# Engineering a nanobody against a bacterial PH domain protein

A tryptophan stands where a loop runs into a strand, on a surface ringed with arginines. This site belongs to the target, a PH domain-containing protein from Streptomycetaceae, and the binder was a nanobody. All complexes described here were modeled, so every binding outcome is a prediction rather than a measurement.

Target sequence: MAIKKATIQQQVAAALAQANPADRPLVTIQAVAGPSVWLMSMLGLIGQLFLTYYFVTVTEQAVVIHKADRLTNRPDEIVYALPPAQVAGAIGDIRRNTLWSSFRFRLPGRAQPTRMNVHRQWRDEMDHLLTLLTGTNPAPGAAGAAVPGPRA

Starting nanobody: EVQLVESGGGLVQPGRSLTLSCAASGFTFSNAAMGWYRQAPGKQRELVALIDDYGIDYADSVKGRFTISRDNAKNSIYLQMNSLRPEDTALYYCAKLYYEMVGDEPVDYYYWGQGTQVTVSS

Predicted complex (target, then binder):
């Protein structure tokens, strides 16, 4: 059952106010990241236990990433708080599909960019976030875009 | 096995209405992502409307004229098509969407019905 977007936004705003009351959130998305490609293919269904849920928030002062608690879907610890200038060149490989969209996010201390997968529920917020971070909004796929591949 | 059976297509005059139905079986319906797609001759199949637990999306060309709905008790989705235009002429398909992870990226996949023809002509 999906947790309401407004509830997540309120919880993240409360966590941010506790951490830095002088800052103000502009947009929040939920994103899902997996372990390496090789590990996911080995694990099959068990691999879902190794997915990491994040909340990515652009604030007036920073880009803040919380890890989400898998049981409660509440913001857990802040794992990154990055100045916007550090993020400006870190976003790439934006993809938009019917159920999921994604982008690569180069995060400090990681050997490879993290692919942030964003469910269609958050698509408008993702577009807003990407505009804020990249200074451009790559054209979203038009409604009614061609169906991908022939798989049944 | 997944089965999707569309009905309700036909020949209608511009400005008129039709309702399409899709009866589904072979999967847990209540949380499934489902949609209507259409394909005109010589064109690629395109999304018309999508519904799941998170909401509804429409193609820009049909917003305000078409309404998708879902009835979990009947395992069915519907497409109410109002103010039909000749450019809405197409074979309309019911779809069940799902995804699988290919590496670290989700990829969309589809089950399709056989389609129902809608022809809008004077």
């Amino acid at each position: 059952m999906a947790i309401k977007k407004a509830t997540i936004q309120q919880q993240v705003a409360a966590a941010l106010a506790q951490a830095n009351p002088a800052d103000r959130p502009l947009v929040t998305i939920q994103a899902v990241a997996g372990p390496s490609v090789w590990l996911m293919s080995m694990l099959g269904l068990i691999g879902q236990l190794f997915l990491t849920y994040y909340f990515v928030t652009v604030t007036e002062q920073a880009v803040v990433i919380h890890k989400a608690d898998r049981l409660t879907n509440r913001p857990d610890e802040i794992v990154y708080a990055l100045p916007p200038a550090q993020v400006a060149g870190a976003i790439g490989d934006i993809r938009r599909n019917t159920l999921w969209s994604s982008f690569r996010f180069r995060l400090p201390g990681r050997a490879q960019p993290t692919r942030m997968n964003v469910h269609r529920q958050w698509r408008d917020e993702m577009d807003h976030l990407l505009t804020l971070l990249t200074g451009t909004n790559p054209a979203p796929g038009a409604a009614g875009a061609a169906v991908p591949g022939p798989r049944a | 096995e997944v089965q999707l059976v569309e009905s309700g297509g036909g020949l209608v005059q511009p400005g008129r209405s039709l309702t399409l139905s899709c009866a589904a079986s072979g999967f847990t319906f209540s949380n499934a992502a489902m949609g209507w797609y259409r394909q005109a001759p010589g064109k690629q199949r395109e999304l018309v409307a999508l519904i799941d637990d998170y909401g509804i999306d429409y193609a820009d060309s049909v917003k305000g004229r078409f309404t998708i709905s879902r009835d979990n008790a009947k395992n069915s989705i519907y497409l109410q098509m109002n103010s039909l235009r000749p450019e809405d002429t197409a074979l309309y398909y019911c779809a069940k969407l799902y995804y699988e992870m290919v590496g670290d990226e989700p990829v969309d996949y589809y089950y399709w019905g056989q389609g129902t023809q809608v022809t809008v002509s004077s």

Numbering runs sequentially along each chain and follows no antibody scheme. In the starting model, the binder's third complementarity-determining region (CDR3) lay against target Thr98, Leu99 and Trp100 and reached Arg95, Arg115 and Asn117. Aspartates in CDR2 paired with target Arg120 and Arg123, while the framework met the target's tail around Val147. Each mutant was built on the best design so far, called the working design, and all substitutions were in the binder.

## 1. L50S/I51Y

L50S/I51Y in CDR2 was predicted to weaken binding greatly. Binder Leu50 had rested against target Thr98 and Arg120, whereas Ile51 had made no lasting contact. The mutant could not be placed reliably, perhaps because serine removed nonpolar surface or tyrosine disturbed the nanobody itself.

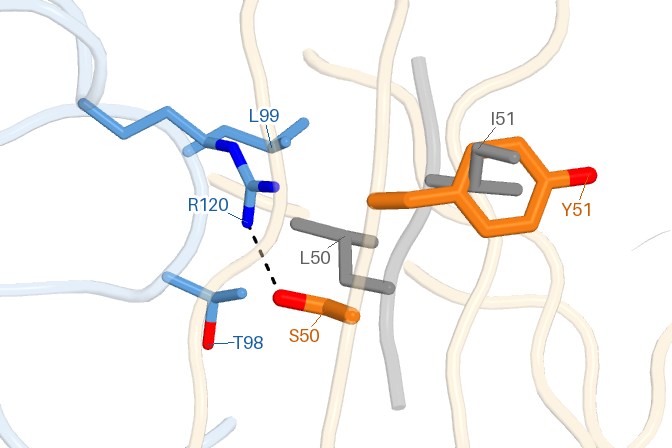
L50S/I51Y is shown with target Thr98, Leu99 and Arg120, with old side chains gray, new ones orange and target residues blue. The close-ups each come from a single predicted structure, whose polar contacts are dashed; the description keeps to bonds found in a majority of the models.

## 2. F29V/Y99M/P106I

Predicted affinity rose sharply with F29V/Y99M/P106I, which became the working design. In CDR3, Ile106 kept proline's packing against target Trp100 and Asn117 and added a backbone hydrogen bond to Asn117, plausibly through the amide hydrogen that proline lacks. Binder Met99 touched target Trp100 but no longer Leu99, and position 29 in CDR1 stayed out of the interface.

Elsewhere, binder Ala33 reached target Leu99, while binder Tyr37 and Asp108 gained hydrogen bonds to target Thr98 and the Trp100 backbone, respectively. This mutant alone could not apportion the credit.

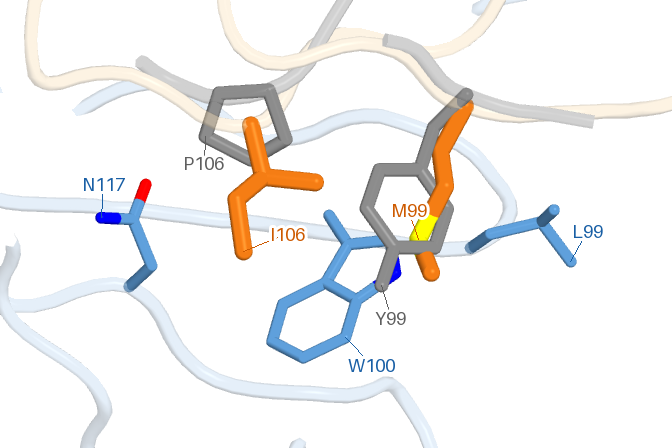
P106I and Y99M are shown with target Leu99, Trp100 and Asn117.

## 3. G55R/I56D/L97V

G55R/I56D/L97V reduced predicted binding. Arg55 in CDR2 formed hydrogen bonds with target Arg120 but brought a positive charge close to it, and binder Asp56, like the isoleucine, only grazed that residue. The shorter Val97 in CDR3 kept target Leu99 but lost Thr98. Repulsion or lost packing may have outweighed the new bonds.

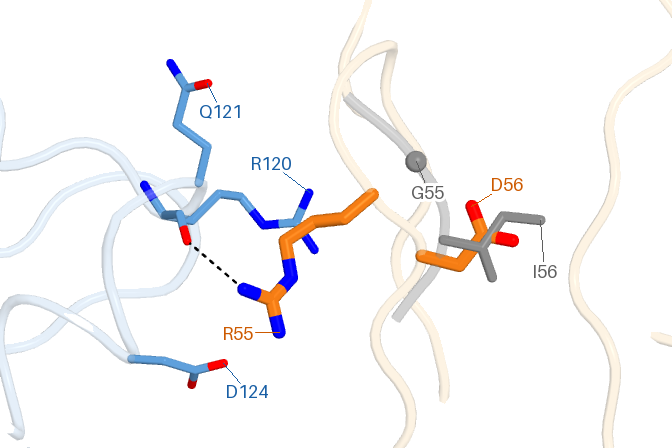
G55R and I56D are shown with target Arg120, Gln121 and Asp124.

## 4. I56L/L97D

The I56L/L97D mutant was predicted to bind far more weakly, and its modeled position was uncertain. The exchange at binder position 56 was conservative and peripheral. The likelier cost was putting a carboxylate where binder Leu97 had packed against target Thr98 and Leu99.

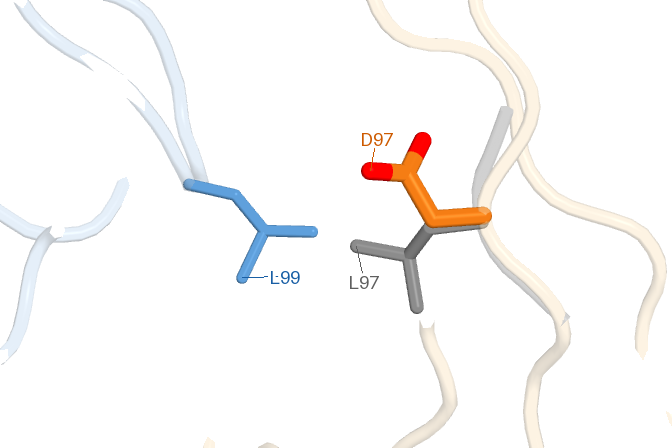
L97D is shown with target Leu99, the previous binder overlaid on the new pose.

## 5. Y54F/D108E

Y54F/D108E was predicted to be strongly deleterious. Without its hydroxyl, the CDR2 ring kept target His119 but exchanged Gln121 for Trp100. Glu108 in CDR3 preserved the hydrogen bonds to the target backbone from Thr98 to Trp100. However, binder Tyr37 and Asp104 lost their bonds to target Thr98 and Asn117, respectively, suggesting that conservative substitutions had shifted the wider fit.

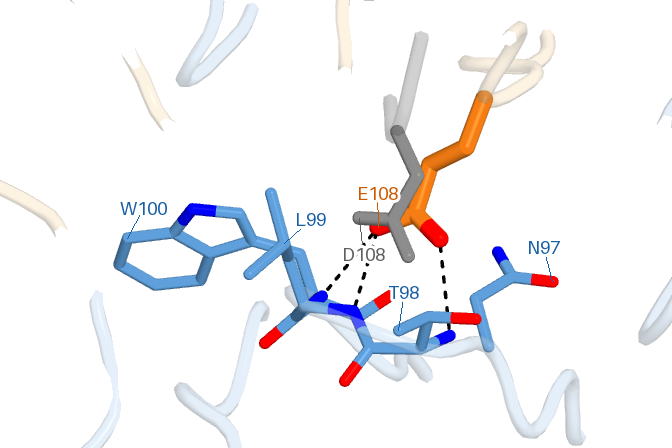
D108E is shown with target Asn97, Thr98, Leu99 and Trp100.

## 6. M99Y/Y109F

M99Y/Y109F in CDR3 was predicted to strengthen binding and was carried forward into the working design. The restored binder Tyr99 packed against target Trp100, as methionine had, while binder Phe109 gave up tyrosine's contact with target Arg151. An aromatic partner may suit the tryptophan better, but the contacts did not clearly explain the gain.

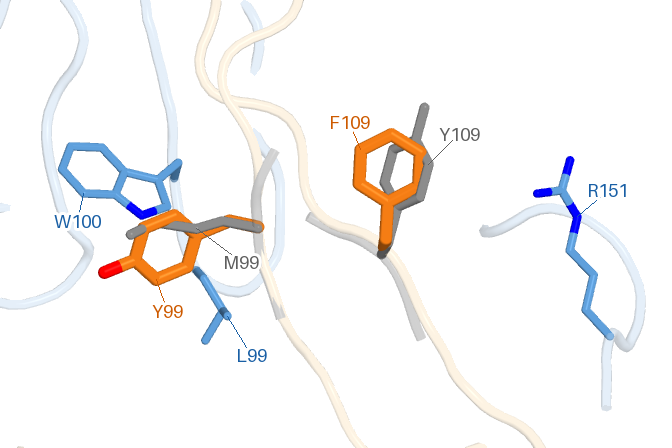
M99Y/Y109F is shown with target Leu99, Trp100 and Arg151.

## 7. Y99F/M101Y/E105Q

Predicted affinity fell steeply with Y99F/M101Y/E105Q. In CDR3, Tyr99 had touched target Trp100, Met101 had lain against target Gly34, and Glu105 had formed a salt bridge with target Arg95. Neutral glutamine cannot form that bridge, but without a dependable pose its effect could not be separated from those of the missing hydroxyl and added bulk.

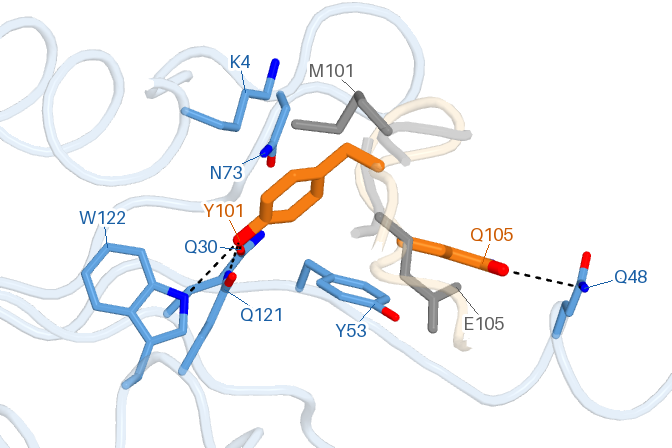
M101Y and E105Q are shown with target residues including Gln30, Gln121 and Trp122, the previous binder overlaid on the new pose.

## 8. Y54H/D57G/D108L

Y54H/D57G/D108L greatly reduced predicted binding, and no convincing complex emerged. Binder Tyr54 had contacted target His119 and Gln121. The other substitutions removed the carboxylate that paired with target Arg120 and Arg123 and the one that held the target loop's backbone. Neither glycine nor leucine offers a polar side chain, which probably contributed.

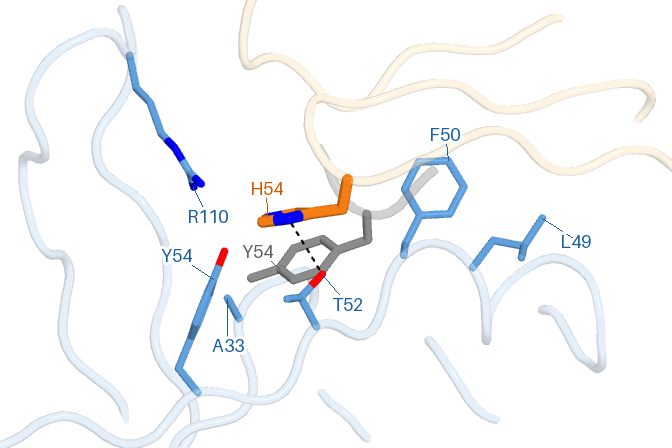
Y54H is shown with target residues including Leu49, Phe50 and Thr52, the previous binder overlaid on the new pose.

## 9. D57E/I106P

D57E/I106P was predicted to weaken binding severely. Glu57 in CDR2 maintained the salt bridges to target Arg120 and Arg123. Binder Pro106 still touched target Trp100 but lost Val32 and Asn117, its backbone bonding to target Asn97 instead. Binder Ala33, Tyr37 and Leu50 also lost contacts with the target loop, suggesting a changed seating.

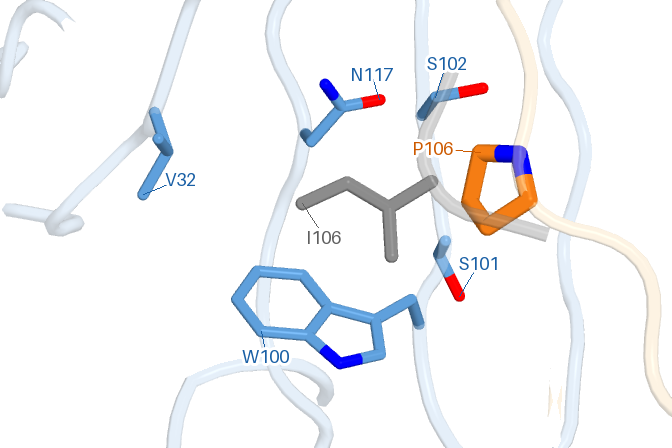
I106P is shown with target Val32, Trp100, Ser101, Ser102 and Asn117.

## 10. D57E/I106M

With D57E/I106M, predicted binding was essentially unchanged, and the working design was retained. Binder Glu57 again kept its salt bridges. Binder Met106 lost target Val32 but preserved the packing against Trp100 and Asn117 and the backbone bond to Asn117. Because this mutant and the preceding one differed only at position 106, the comparison traced the earlier loss to proline.

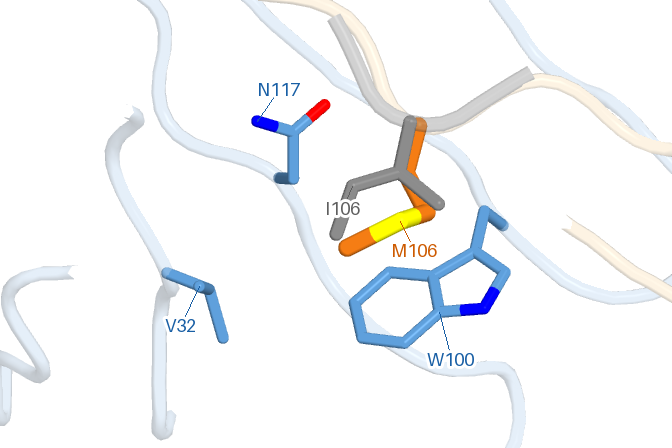
I106M is shown with target Val32, Trp100 and Asn117.

## 11. M101S/D108E

The CDR3 mutant M101S/D108E was predicted to bind more weakly. The small Ser101 lost methionine's contact with target Gly34 and merely brushed target Met40. Binder Glu108 kept the bonds to the loop backbone and added contacts with target Asn97 and Thr98, but binder Ile106 parted from target Val32. Reduced packing or the longer acid could have been responsible.

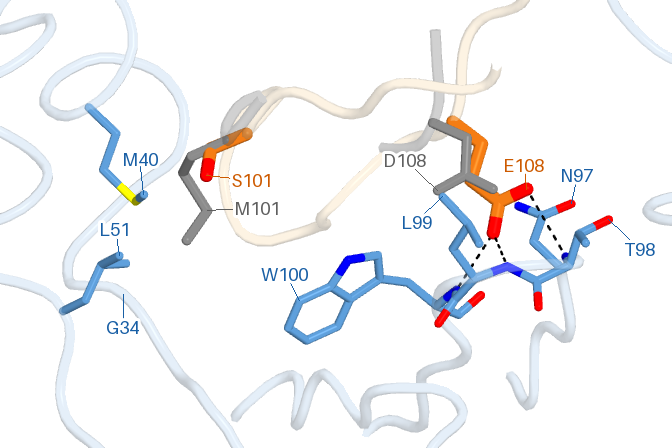
M101S/D108E is shown with target residues including Gly34, Met40 and Asn97 through Trp100.

## 12. I56D/L97S

I56D/L97S was predicted to be deleterious. Binder Asp56 again made only glancing contact with target Arg120, despite the complementary charge. Binder Ser97 retained target Leu99 but lost Thr98, as valine had. New hydrogen bonds from binder Gly55 and Tyr110 apparently did not compensate for the thinner packing.

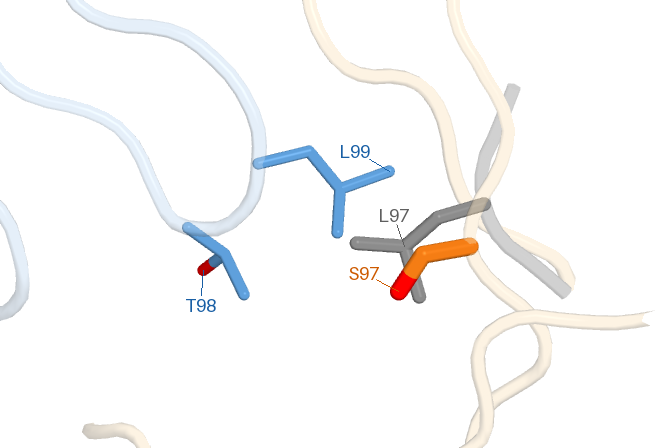
L97S is shown with target Thr98 and Leu99.

## 13. Y54L/D57Q/I106H

Predicted affinity fell with Y54L/D57Q/I106H. Binder Leu54 left target His119 and lay against Met1, Arg120 and Gln121. Binder Gln57 offered a hydrogen bond to target Arg120 in place of the salt bridges, and binder His106 kept the backbone bond to target Asn117 but lost Val32. The loss of charge pairing was one plausible cause.

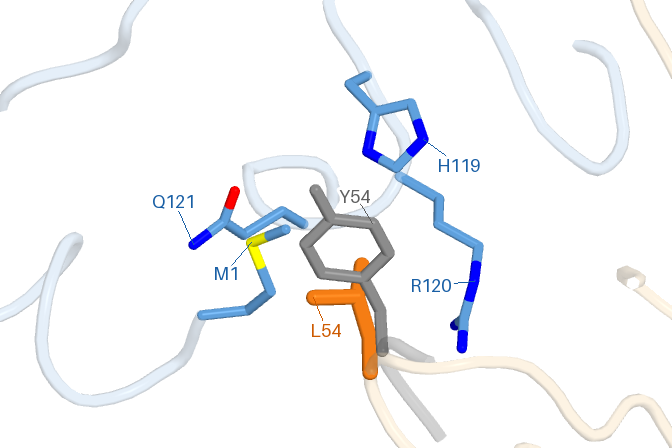
Y54L is shown with target Met1, His119, Arg120 and Gln121.

## 14. L50Y/E105R/D108Q

L50Y/E105R/D108Q was predicted to bind much more weakly and gave no trustworthy pose. It enlarged a CDR2 leucine that had fitted against the target loop, reversed the CDR3 charge facing target Arg95, and neutralized the acid that held the loop's backbone. Crowding and repulsion from this basic surface were both possible.

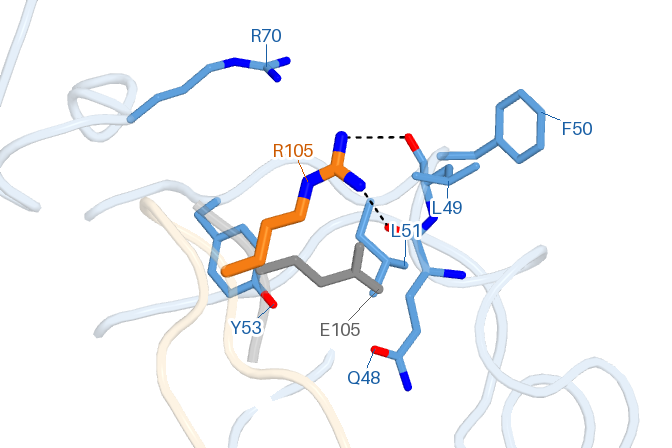
E105R is shown with target residues including Gln48, Leu51 and Arg70, the previous binder overlaid on the new pose.

## 15. A33S/D57E/I106P

Predicted binding was sharply reduced by A33S/D57E/I106P. The more polar Ser33 in CDR1 scarcely met target Leu99, against which alanine had packed, while binder Glu57 kept its salt bridges. Binder Pro106 again lost target Val32 and Asn117 and bonded to Asn97, consistent with the proline penalty seen earlier.

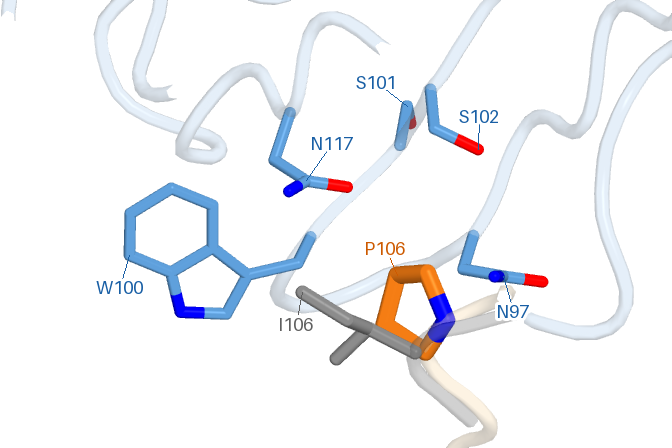
I106P is shown with target residues including Asn97, Trp100 and Asn117, the previous binder overlaid on the new pose.

## 16. L50I/I106P/Y111D

A large fall in predicted affinity followed L50I/I106P/Y111D. Binder Ile50 kept target Arg120 but lost Thr98 and Leu99, possibly because it branches differently from leucine. Binder Pro106 touched target Trp100 and Asn117 without the backbone bond. Asp111 in CDR3 lost tyrosine's already faint contact with target Arg151.

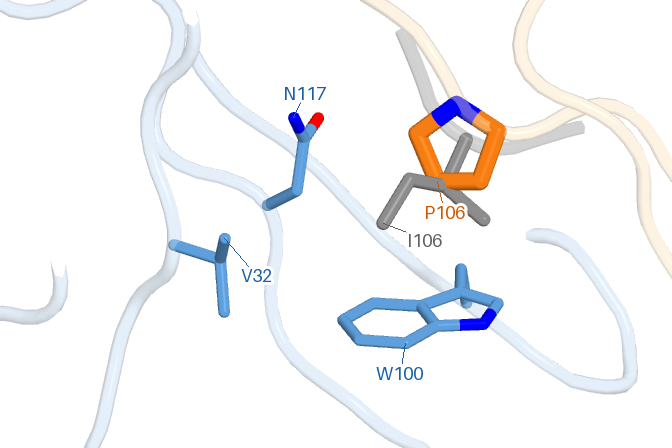
I106P is shown with target Val32, Trp100 and Asn117.

## 17. L50T/I106T/Y110T

L50T/I106T/Y110T was predicted to be highly deleterious, and the binder's placement became unreliable. The original side chains had covered the target's Thr98 loop, Trp100 and Val147, respectively. Small, polar threonines probably supplied too little nonpolar surface across these patches.

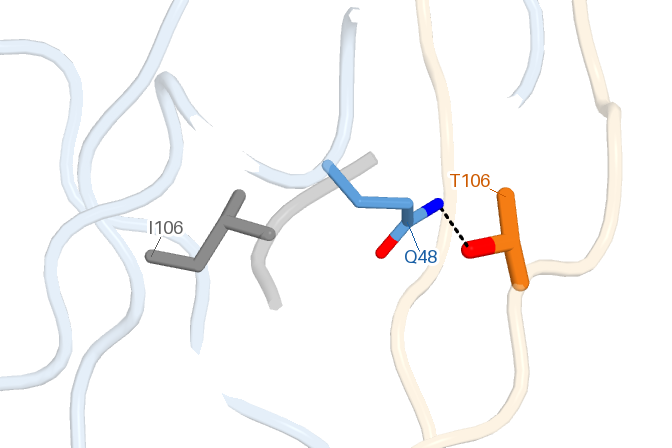
I106T is shown with target Gln48, the previous binder overlaid on the new pose.

## 18. L97W/D108T

L97W/D108T in CDR3 was predicted to weaken binding greatly. Both new residues touched target Leu99, but the bulky binder Trp97 lost target Thr98, and binder Thr108 made none of aspartate's hydrogen bonds to the loop backbone. Binder Ala33 and Tyr37 also lost their loop contacts, so both shape and polar complementarity appeared to suffer.

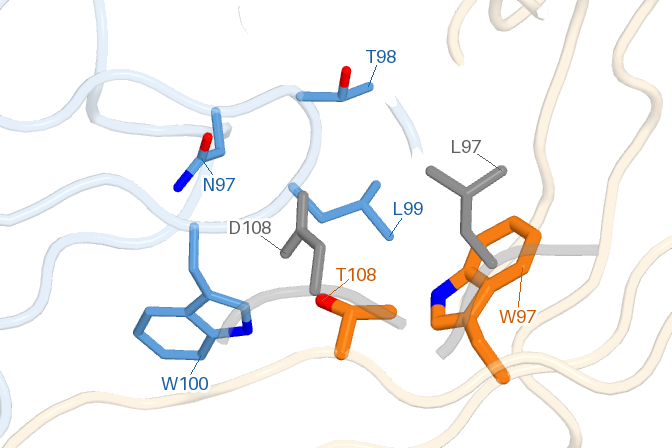
L97W/D108T is shown with target Asn97, Thr98, Leu99 and Trp100.

## The resulting design and the target's preferences

The best design was mutant 6, which differed from the start by F29V/P106I/Y109F. It was predicted to bind far more tightly than the starting nanobody, and its interface was modeled with confidence.

Final nanobody: EVQLVESGGGLVQPGRSLTLSCAASGFTVSNAAMGWYRQAPGKQRELVALIDDYGIDYADSVKGRFTISRDNAKNSIYLQMNSLRPEDTALYYCAKLYYEMVGDEIVDFYYWGQGTQVTVSS

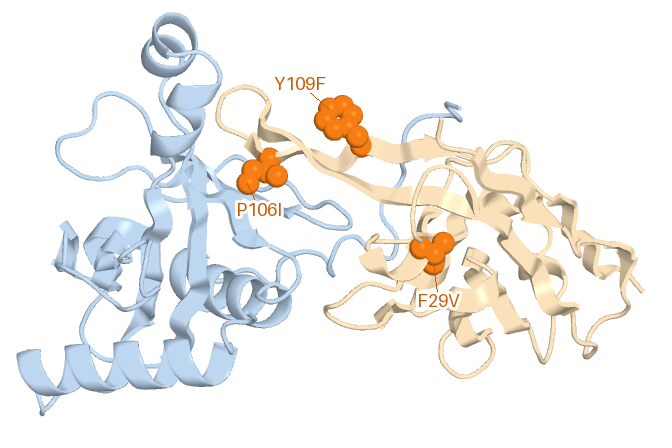
The final complex is shown with the target pale blue, the binder pale orange and the side chains of F29V/P106I/Y109F as orange spheres.

The predictions favored a binder that enclosed target Thr98, Leu99 and Trp100. On the binder, this meant a small Ala33, leucines at 50 and 97, tyrosines at 37 and 99, and an aspartate at 108 to bond with the target backbone. Position 106 suited isoleucine or methionine, nonpolar residues that also made a backbone bond to target Asn117. Around this core, binder acids at 52, 57, 104 and 105 matched the target's arginines, binder Tyr54 lay against target His119, and binder Tyr110 and Trp112 covered target Val147.

The clearest thing to avoid was proline at binder position 106. The predictions also disfavored mutants that replaced Leu50, Tyr54, Leu97 or Asp108, even conservatively where that was tried, or that removed the negative charge at 57 or 105, although these substitutions always came with others.